Engineer: The target is a HigA family addiction module antidote protein from an unclassified Gordonia.

Target sequence: MHQAIHPGEILAEEFMSDLGLSPRQLAGQLGVPVGDVREIIEGRRAISLTMSQRLGKLFNQSETFWLTLQTDHDKEVSARGAGGNVETR

Starting nanobody, numbered sequentially: QVQLQESGGGLVQSGGSLRLSCAASRNILYFHTLGWYRQAPGNQRELVASISMMGNIKYVDSVKGRFTISRDIAENTVYLQMNSLNPEDTAVYYCKGELRHKGEKTDYWGKGTQVTVSS

Computed backbone of the complex, before any changes:
């Protein structure tokens, strides 16, 4: 049984950890508040198109790499809540 | 549950080409690493080619310039294009996906596809 993987976990574990970036350092490089970064990596804030573009530029990824992961996560979360949620089935 | 299904193996003459496919049951961008391994009779399973989440590609030296790993995100598939095949490439080829989630590493393997290169 797998759980939906929030793109913030990928950001923290696959990118920040490998590059030795703290949330404060990453926020500085992105030009955003550190609270936004912390909320993303903790799974409390979605990655917007604008944030995806900033992250893509910083990490040499496509502009939509992170948005694609966020969209897939949101679809997976919605599918898992189908039994009680209004938005599915 | 993640499933990987290889296809495209078979018998080919030396100098020929094959393209292996590995279809995943999950968005392939989630894998820390996706790759191809092979195992000939009597040998240990060895890495052939891999592609990381960041897009970094590795090849074993013996296949460089002949094999190309690629992925198609829309089709949820990883490919191995094998050109200039020789009998030493004969092996069962396995697709492997490494998923990492909340500090846990999980490896998923396909069932393998046979590649036989005749002289």
């Amino acid at each position: 049984m797998h759980q939906a993987i929030h793109p913030g976990e990928i950001l923290a574990e696959e990118f920040m950890s490998d590059l030795g970036l703290s949330p404060r350092q990453l926020a500085g490089q992105l030009g955003v508040p550190v609270g936004d970064v912390r909320e993303i990596i903790e799974g409390r804030r979605a990655i917007s198109l604008t944030m995806s573009q900033r992250l893509g530029k910083l990490f040499n990824q496509s502009e939509t790499f992170w948005l694609t992961l966020q969209t897939d996560h949101d679809k997976e979360v919605s599918a898992r809540g189908a039994g009680g949620n209004v938005e599915t089935r | 549950q993640v499933q990987l299904q290889e296809s495209g193996g078979g018998l080919v003459q030396s100098g020929g080409s094959l393209r292996l496919s590995c279809a995943a049951s999950r968005n392939i961008l989630y894998f820390h690493t996706l790759g191809w391994y092979r195992q000939a009779p009597g040998n240990q399973r060895e890495l052939v080619a891999s592609i990381s989440m960041m897009g970094n590609i590795k090849y074993v030296d013996s296949v460089k310039g002949r094999f190309t790993i690629s992925r198609d995100i829309a089709e949820n598939t990883v490919y191995l294009q094998m050109n200039s095949l020789n009998p030493e490439d004969t092996a069962v080829y396995y697709c492997k996906g490494e998923l990492r989630h909340k500090g846990e590493k999980t490896d998923y393997w396909g069932k393998g596809t046979q590649v036989t290169v005749s002289s």

Analyst: All structures here, and all verdicts on whether binding rises, falls or holds, are computed rather than measured.

Engineer: The binder's Lys102, in CDR3, hydrogen-bonds through its backbone to the target's Glu9. How would arginine in its place change engagement?

Analyst: Predicted engagement is about the same. The bond persists, as suits a backbone contact, and the starting design stays.

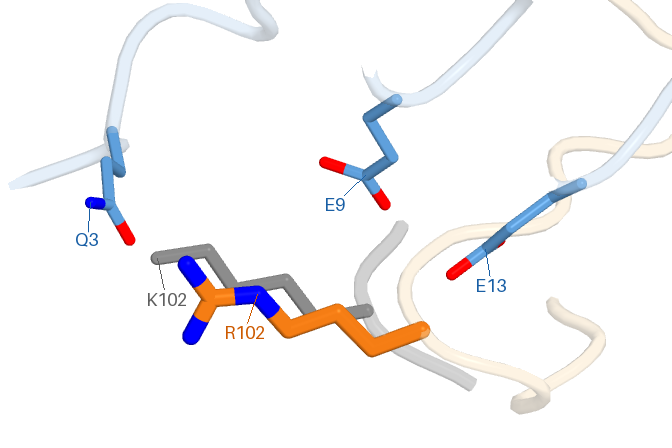
Arginine in place of Lys102 near Gln3, Glu9 and Glu13, with the old side chain gray, the new one orange and target residues blue. In every panel, a dashed line is a polar contact in that particular model; only those that persist from model to model count as bonds in the text.

Engineer: His101 rests against the target's Ile5 and Glu9, hydrogen-bonding to the latter. Does threonine in its place enhance binding?

Analyst: No, it reduces predicted binding, and no reliable pose emerges. Threonine is probably too short to replace the ring's contacts.

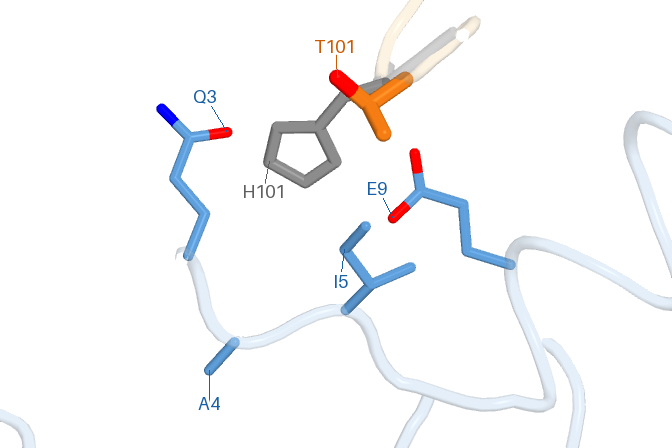
Threonine in place of His101, near the target's Ile5 and Glu9.

Engineer: Take tryptophan in place of Arg26, aspartate in place of Tyr30 and lysine in place of Arg100. On the target, Arg26 pairs with Glu76, and Arg100 grazes Ile5, Glu9 and Glu14. Tyr30 lies against Ile5, Ile10, Leu69 and Asp72, hydrogen-bonding to Asp72 and the Leu69 and His73 backbones. Briefly, the effect on binding?

Analyst: The mutant is predicted to impair it, and its placement is uncertain. Aspartate beside the target's Asp72 could be repelled, but no mutation is isolated.

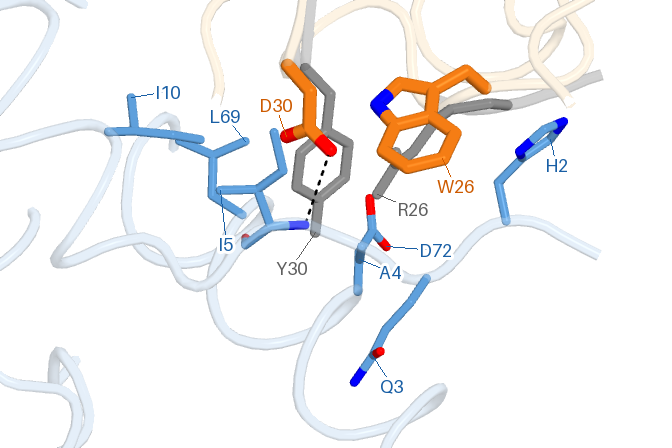
Aspartate in place of Tyr30 and tryptophan in place of Arg26, near the target's Ile5, Ile10, Leu69 and Asp72.

Engineer: With just isoleucine in place of Arg26, the CDR1 partner of the target's Glu76, does the binder hold on differently?

Analyst: Not really, by prediction. Ile26 meets the target's His2, and the binder's Tyr30 loses two backbone bonds. The Glu76 salt bridge seems dispensable, but the mutation isn't kept.

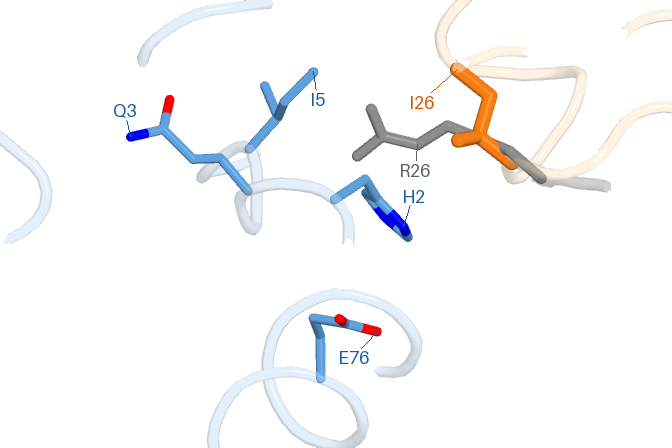
Isoleucine in place of Arg26, near the target's His2 and Glu76.

Engineer: Leu29 sits against the target's Phe65 and Leu69. How would aspartate there change engagement, with serine in place of the widely connected Tyr30 and valine in place of Glu9-bonded Lys102?

Analyst: Predicted engagement weakens, with no dependable pose. Stripping two large CDR1 side chains from a hydrophobic patch may be responsible, though valine could contribute.

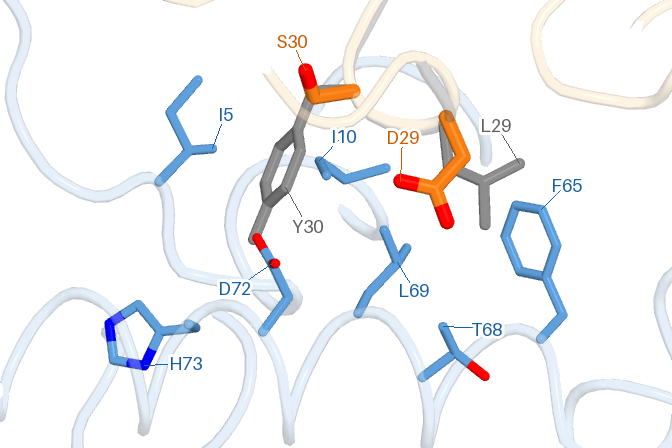
Serine in place of Tyr30 and aspartate in place of Leu29, laid onto the earlier pose near the target's Ile10, Phe65 and Leu69.

Engineer: Asn27 and Gly103 only brush the target's Asp72 and Glu13, respectively. Do leucine in place of Asn27 and lysine in place of Gly103, again with aspartate in place of Leu29, enhance binding?

Analyst: No, computed binding falls, and the pose is again unresolved. Both mutants carrying Asp29 fare worse, which suggests, without proving, that charge suits that hydrophobic spot poorly.

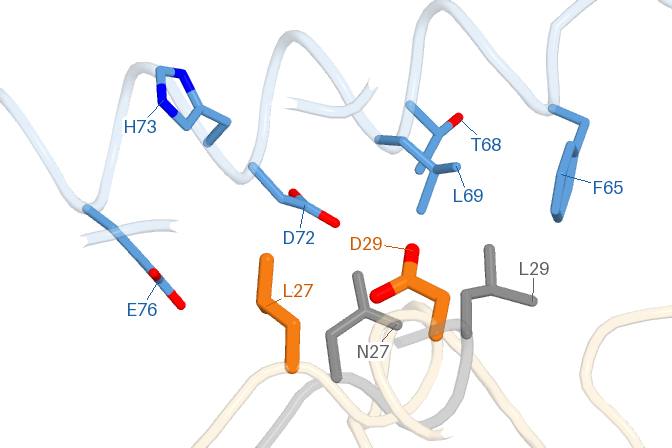
Aspartate in place of Leu29 and leucine in place of Asn27, near the target's Phe65, Leu69 and Asp72.

Engineer: Briefly: asparagine in place of Leu29, against the target's Phe65 and Leu69, and binding?

Analyst: No real predicted effect, so the starting design stays. Asn29 keeps both contacts and hydrogen-bonds to the target's Thr68, while the binder's Met54 reaches the target's Leu19. A neutral polar group apparently fits.

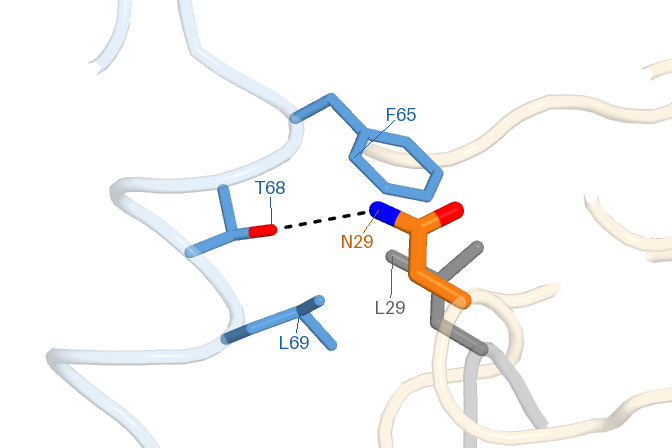
Asparagine in place of Leu29, near the target's Phe65, Thr68 and Leu69.

Engineer: Leu99, in CDR3, hardly reaches the target's Ile5. With isoleucine in its place, does the binder hold on differently?

Analyst: Yes, it is predicted to hold on better, becoming the best design so far. The contacts don't explain why: Ile99 is equally marginal, and the binder's Tyr30 loses its bond to the target's Leu69 backbone.

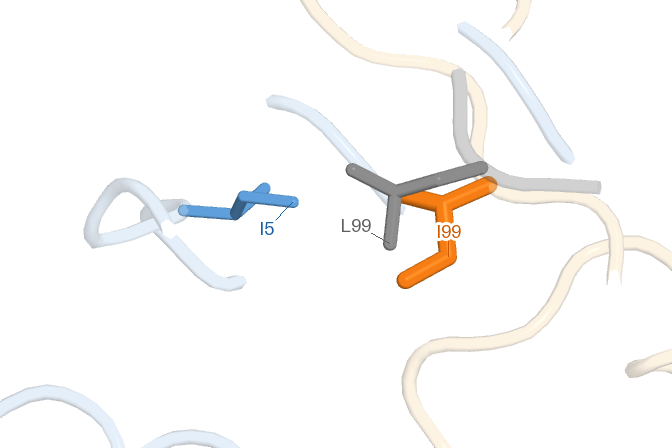
Isoleucine in place of Leu99, near the target's Ile5.

Engineer: On the target, Arg26 now contacts His2, Gln3 and Glu76; Leu29 meets Phe65, Thr68 and Leu69; and Arg100 skims Ile5, Glu9 and Glu14. How would tyrosines in place of Arg26 and Leu29, with glutamate in place of Arg100, change engagement?

Analyst: They weaken it in the model. Tyr29 retains Phe65 and Leu69, but Tyr26 makes only glancing contact, and Glu100 sits near the target's Glu14. Repulsion is plausible, though the mutations can't be separated.

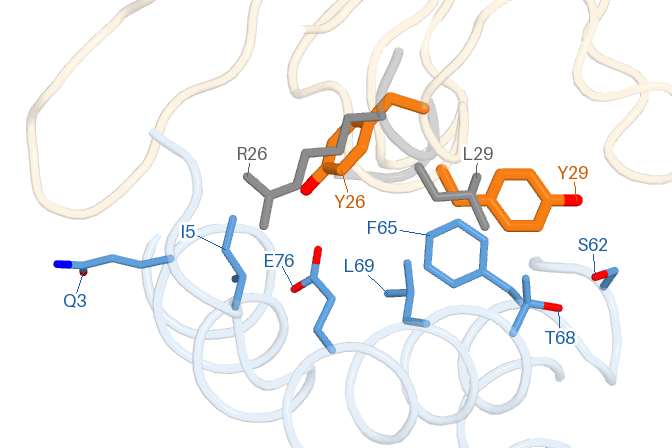
Tyrosines in place of Arg26 and Leu29, near the target's Gln3, Phe65, Leu69 and Glu76.

Engineer: Does asparagine alone in place of that lightly touching Arg100 enhance binding?

Analyst: No, it reduces predicted binding. Asn100 skims the same residues, while the binder's Arg26 and Leu29 lose the target's His2 and Thr68, respectively. Positive charge may help near these glutamates even without close contact.

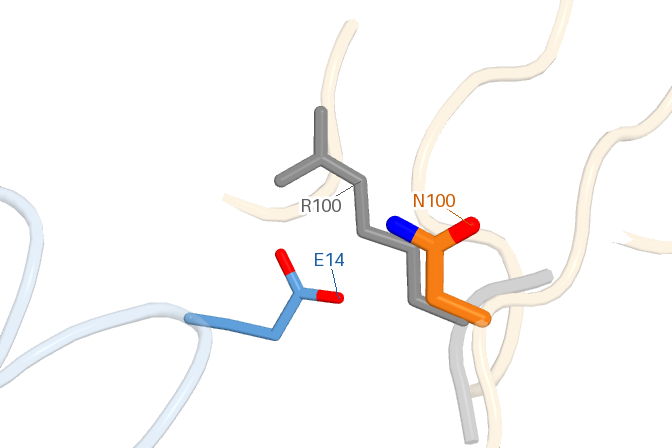
Asparagine in place of Arg100, near the target's Glu14.

Engineer: In CDR2, Met53 lies against the target's Ile10, Glu14 and Phe15, while Asn56 has no lasting partner. Briefly: valine in place of Met53, arginine in place of Asn56 and arginine in place of Glu9-bonded Lys102, and binding?

Analyst: Predicted binding improves, and all three join the best design so far. Val53 gives up Ile10, Arg56 forms a salt bridge with the target's Asp18, and Arg102 adds a hydrogen bond to its Gln3. The bridge is an appealing explanation, since Arg102 alone changed little earlier, but it isn't isolated.

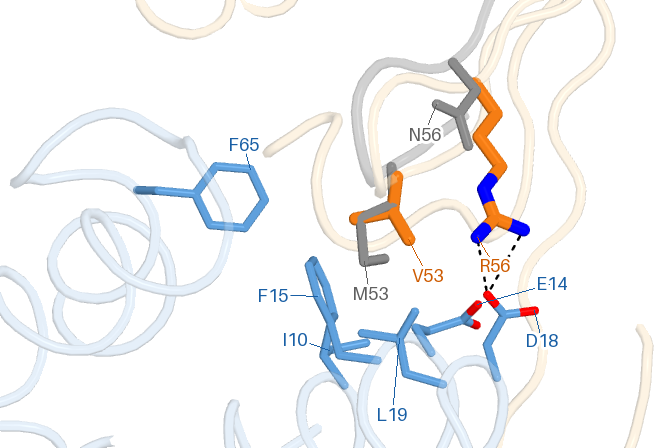
Valine in place of Met53 and arginine in place of Asn56, near the target's Glu14, Phe15 and Asp18.

Engineer: Met54 now spans the target's Glu14, Phe15, Asp18 and Leu19. With alanine in its place, does the binder hold on differently?

Analyst: Yes, it is predicted to lose hold. Of those four, Ala54 keeps only Phe15. Its backbone bond to the target's Gln61 apparently can't make up for the lost packing.

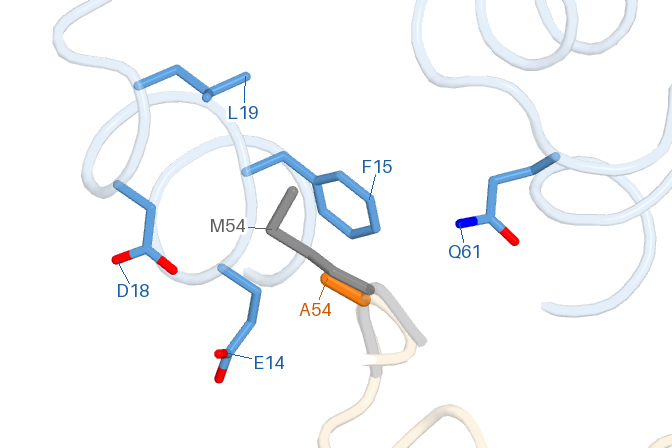
Alanine in place of Met54, near the target's Phe15, Asp18, Leu19 and Gln61.

Engineer: His32 touches and hydrogen-bonds to the target's Glu14, Tyr108 does likewise with its His2, and Arg56 pairs with its Asp18. How would lysine in place of His32, glutamine in place of Arg56 and aspartate in place of Tyr108 change engagement?

Analyst: Modelled engagement weakens. Lys32 gains a salt bridge with Glu14, but Gln56 and Asp108 have no stable partners. Those losses may outweigh the gain.

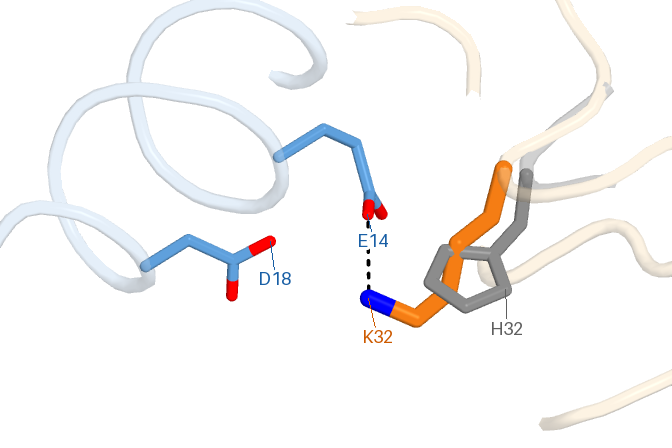
Lysine in place of His32, near the target's Glu14 and Asp18.

Engineer: Does arginine alone in place of His32, against the target's Glu14, enhance binding?

Analyst: Yes, it enhances predicted binding and joins the best design so far. Arg32 keeps the packing and forms a salt bridge with Glu14. A full positive charge probably suits this acidic helix, provided the binder's other contacts survive.

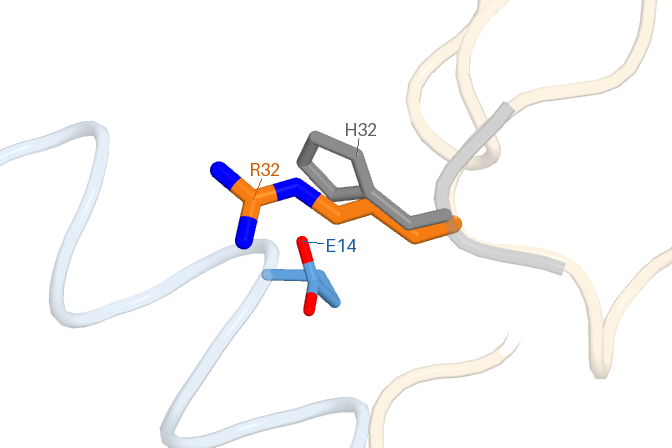
Arginine in place of His32, near the target's Glu14.

Engineer: Lys105, in CDR3, has no consistent target contact. Briefly: isoleucine in its place, and binding?

Analyst: Computed binding improves, so it is carried forward. Ile105 has no partner either, but the binder's Arg100 now meets the target's Glu13 and forms a salt bridge with its Glu14, while the binder's His101 loses packing against Glu9. The effect may be indirect, through loop shape.

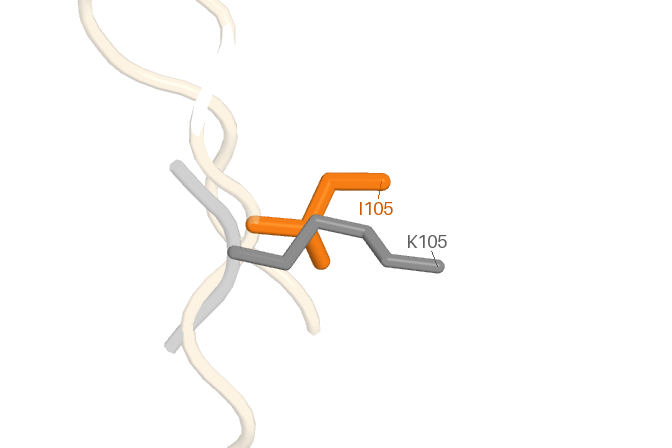
Isoleucine in place of Lys105, with no target residue close enough to draw.

Engineer: Tyr30 covers the target's Ile5, Ile10, Leu69 and Asp72 and bonds to the Leu69 and His73 backbones. With arginine in its place, does the binder hold on differently?

Analyst: Not really; the prediction is much as before, so tyrosine stays. Arg30 trades those contacts for salt bridges with the target's Asp72 and Glu76. Charge pairing seems to compensate, an option aspartate and serine lacked.

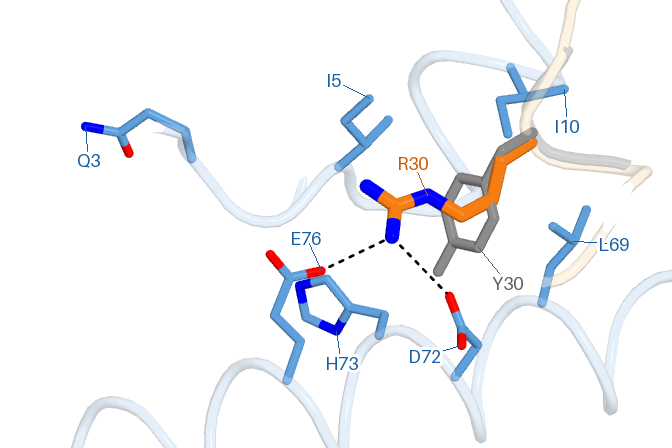
Arginine in place of Tyr30, near the target's Leu69, Asp72 and Glu76.

Engineer: Which design is best overall?

Analyst: The one with Arg32, Val53, Arg56, Ile99, Arg102 and Ile105. It is predicted to bind far better than the starting design, with a confidently modelled interface.

Its sequence: QVQLQESGGGLVQSGGSLRLSCAASRNILYFRTLGWYRQAPGNQRELVASISVMGRIKYVDSVKGRFTISRDIAENTVYLQMNSLNPEDTAVYYCKGEIRHRGEITDYWGKGTQVTVSS

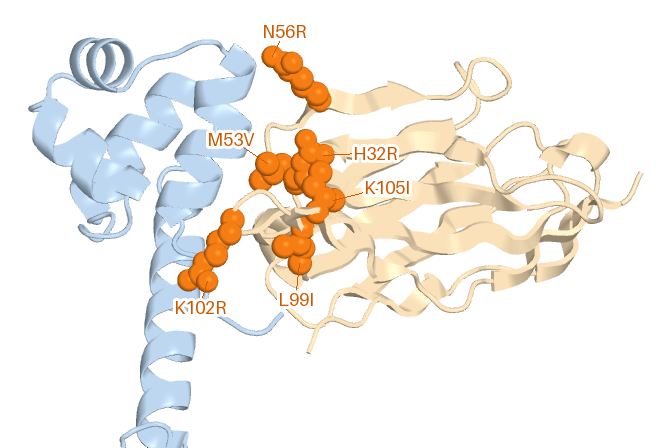
The final complex, with the target pale blue, the binder pale orange and side chains that differ from the start as orange spheres.

Engineer: What does this target want from a binder?

Analyst: The predictions favor positive charge along its acidic residues: binder arginines at 32 for Glu14, at 100 for Glu13 and Glu14, and probably at 56 for Asp18. They also favor hydrophobic cover from the binder's Met54 over Phe15 and Leu19, Leu29 over Phe65 and Leu69, and Tyr30 over Ile5, Ile10 and Leu69. The binder's His101 and the backbone at 102 hold the target's Glu9, and isoleucines at 99 and 105 help for less clear reasons.

There is latitude for isoleucine at 26, asparagine at 29 and arginine at 30. The predictions disfavor shrinking Met54 or His101 and removing the charge at 100. Acidic side chains at 29, 30, 100 or 108 also look unpromising, though they appear only alongside other mutations.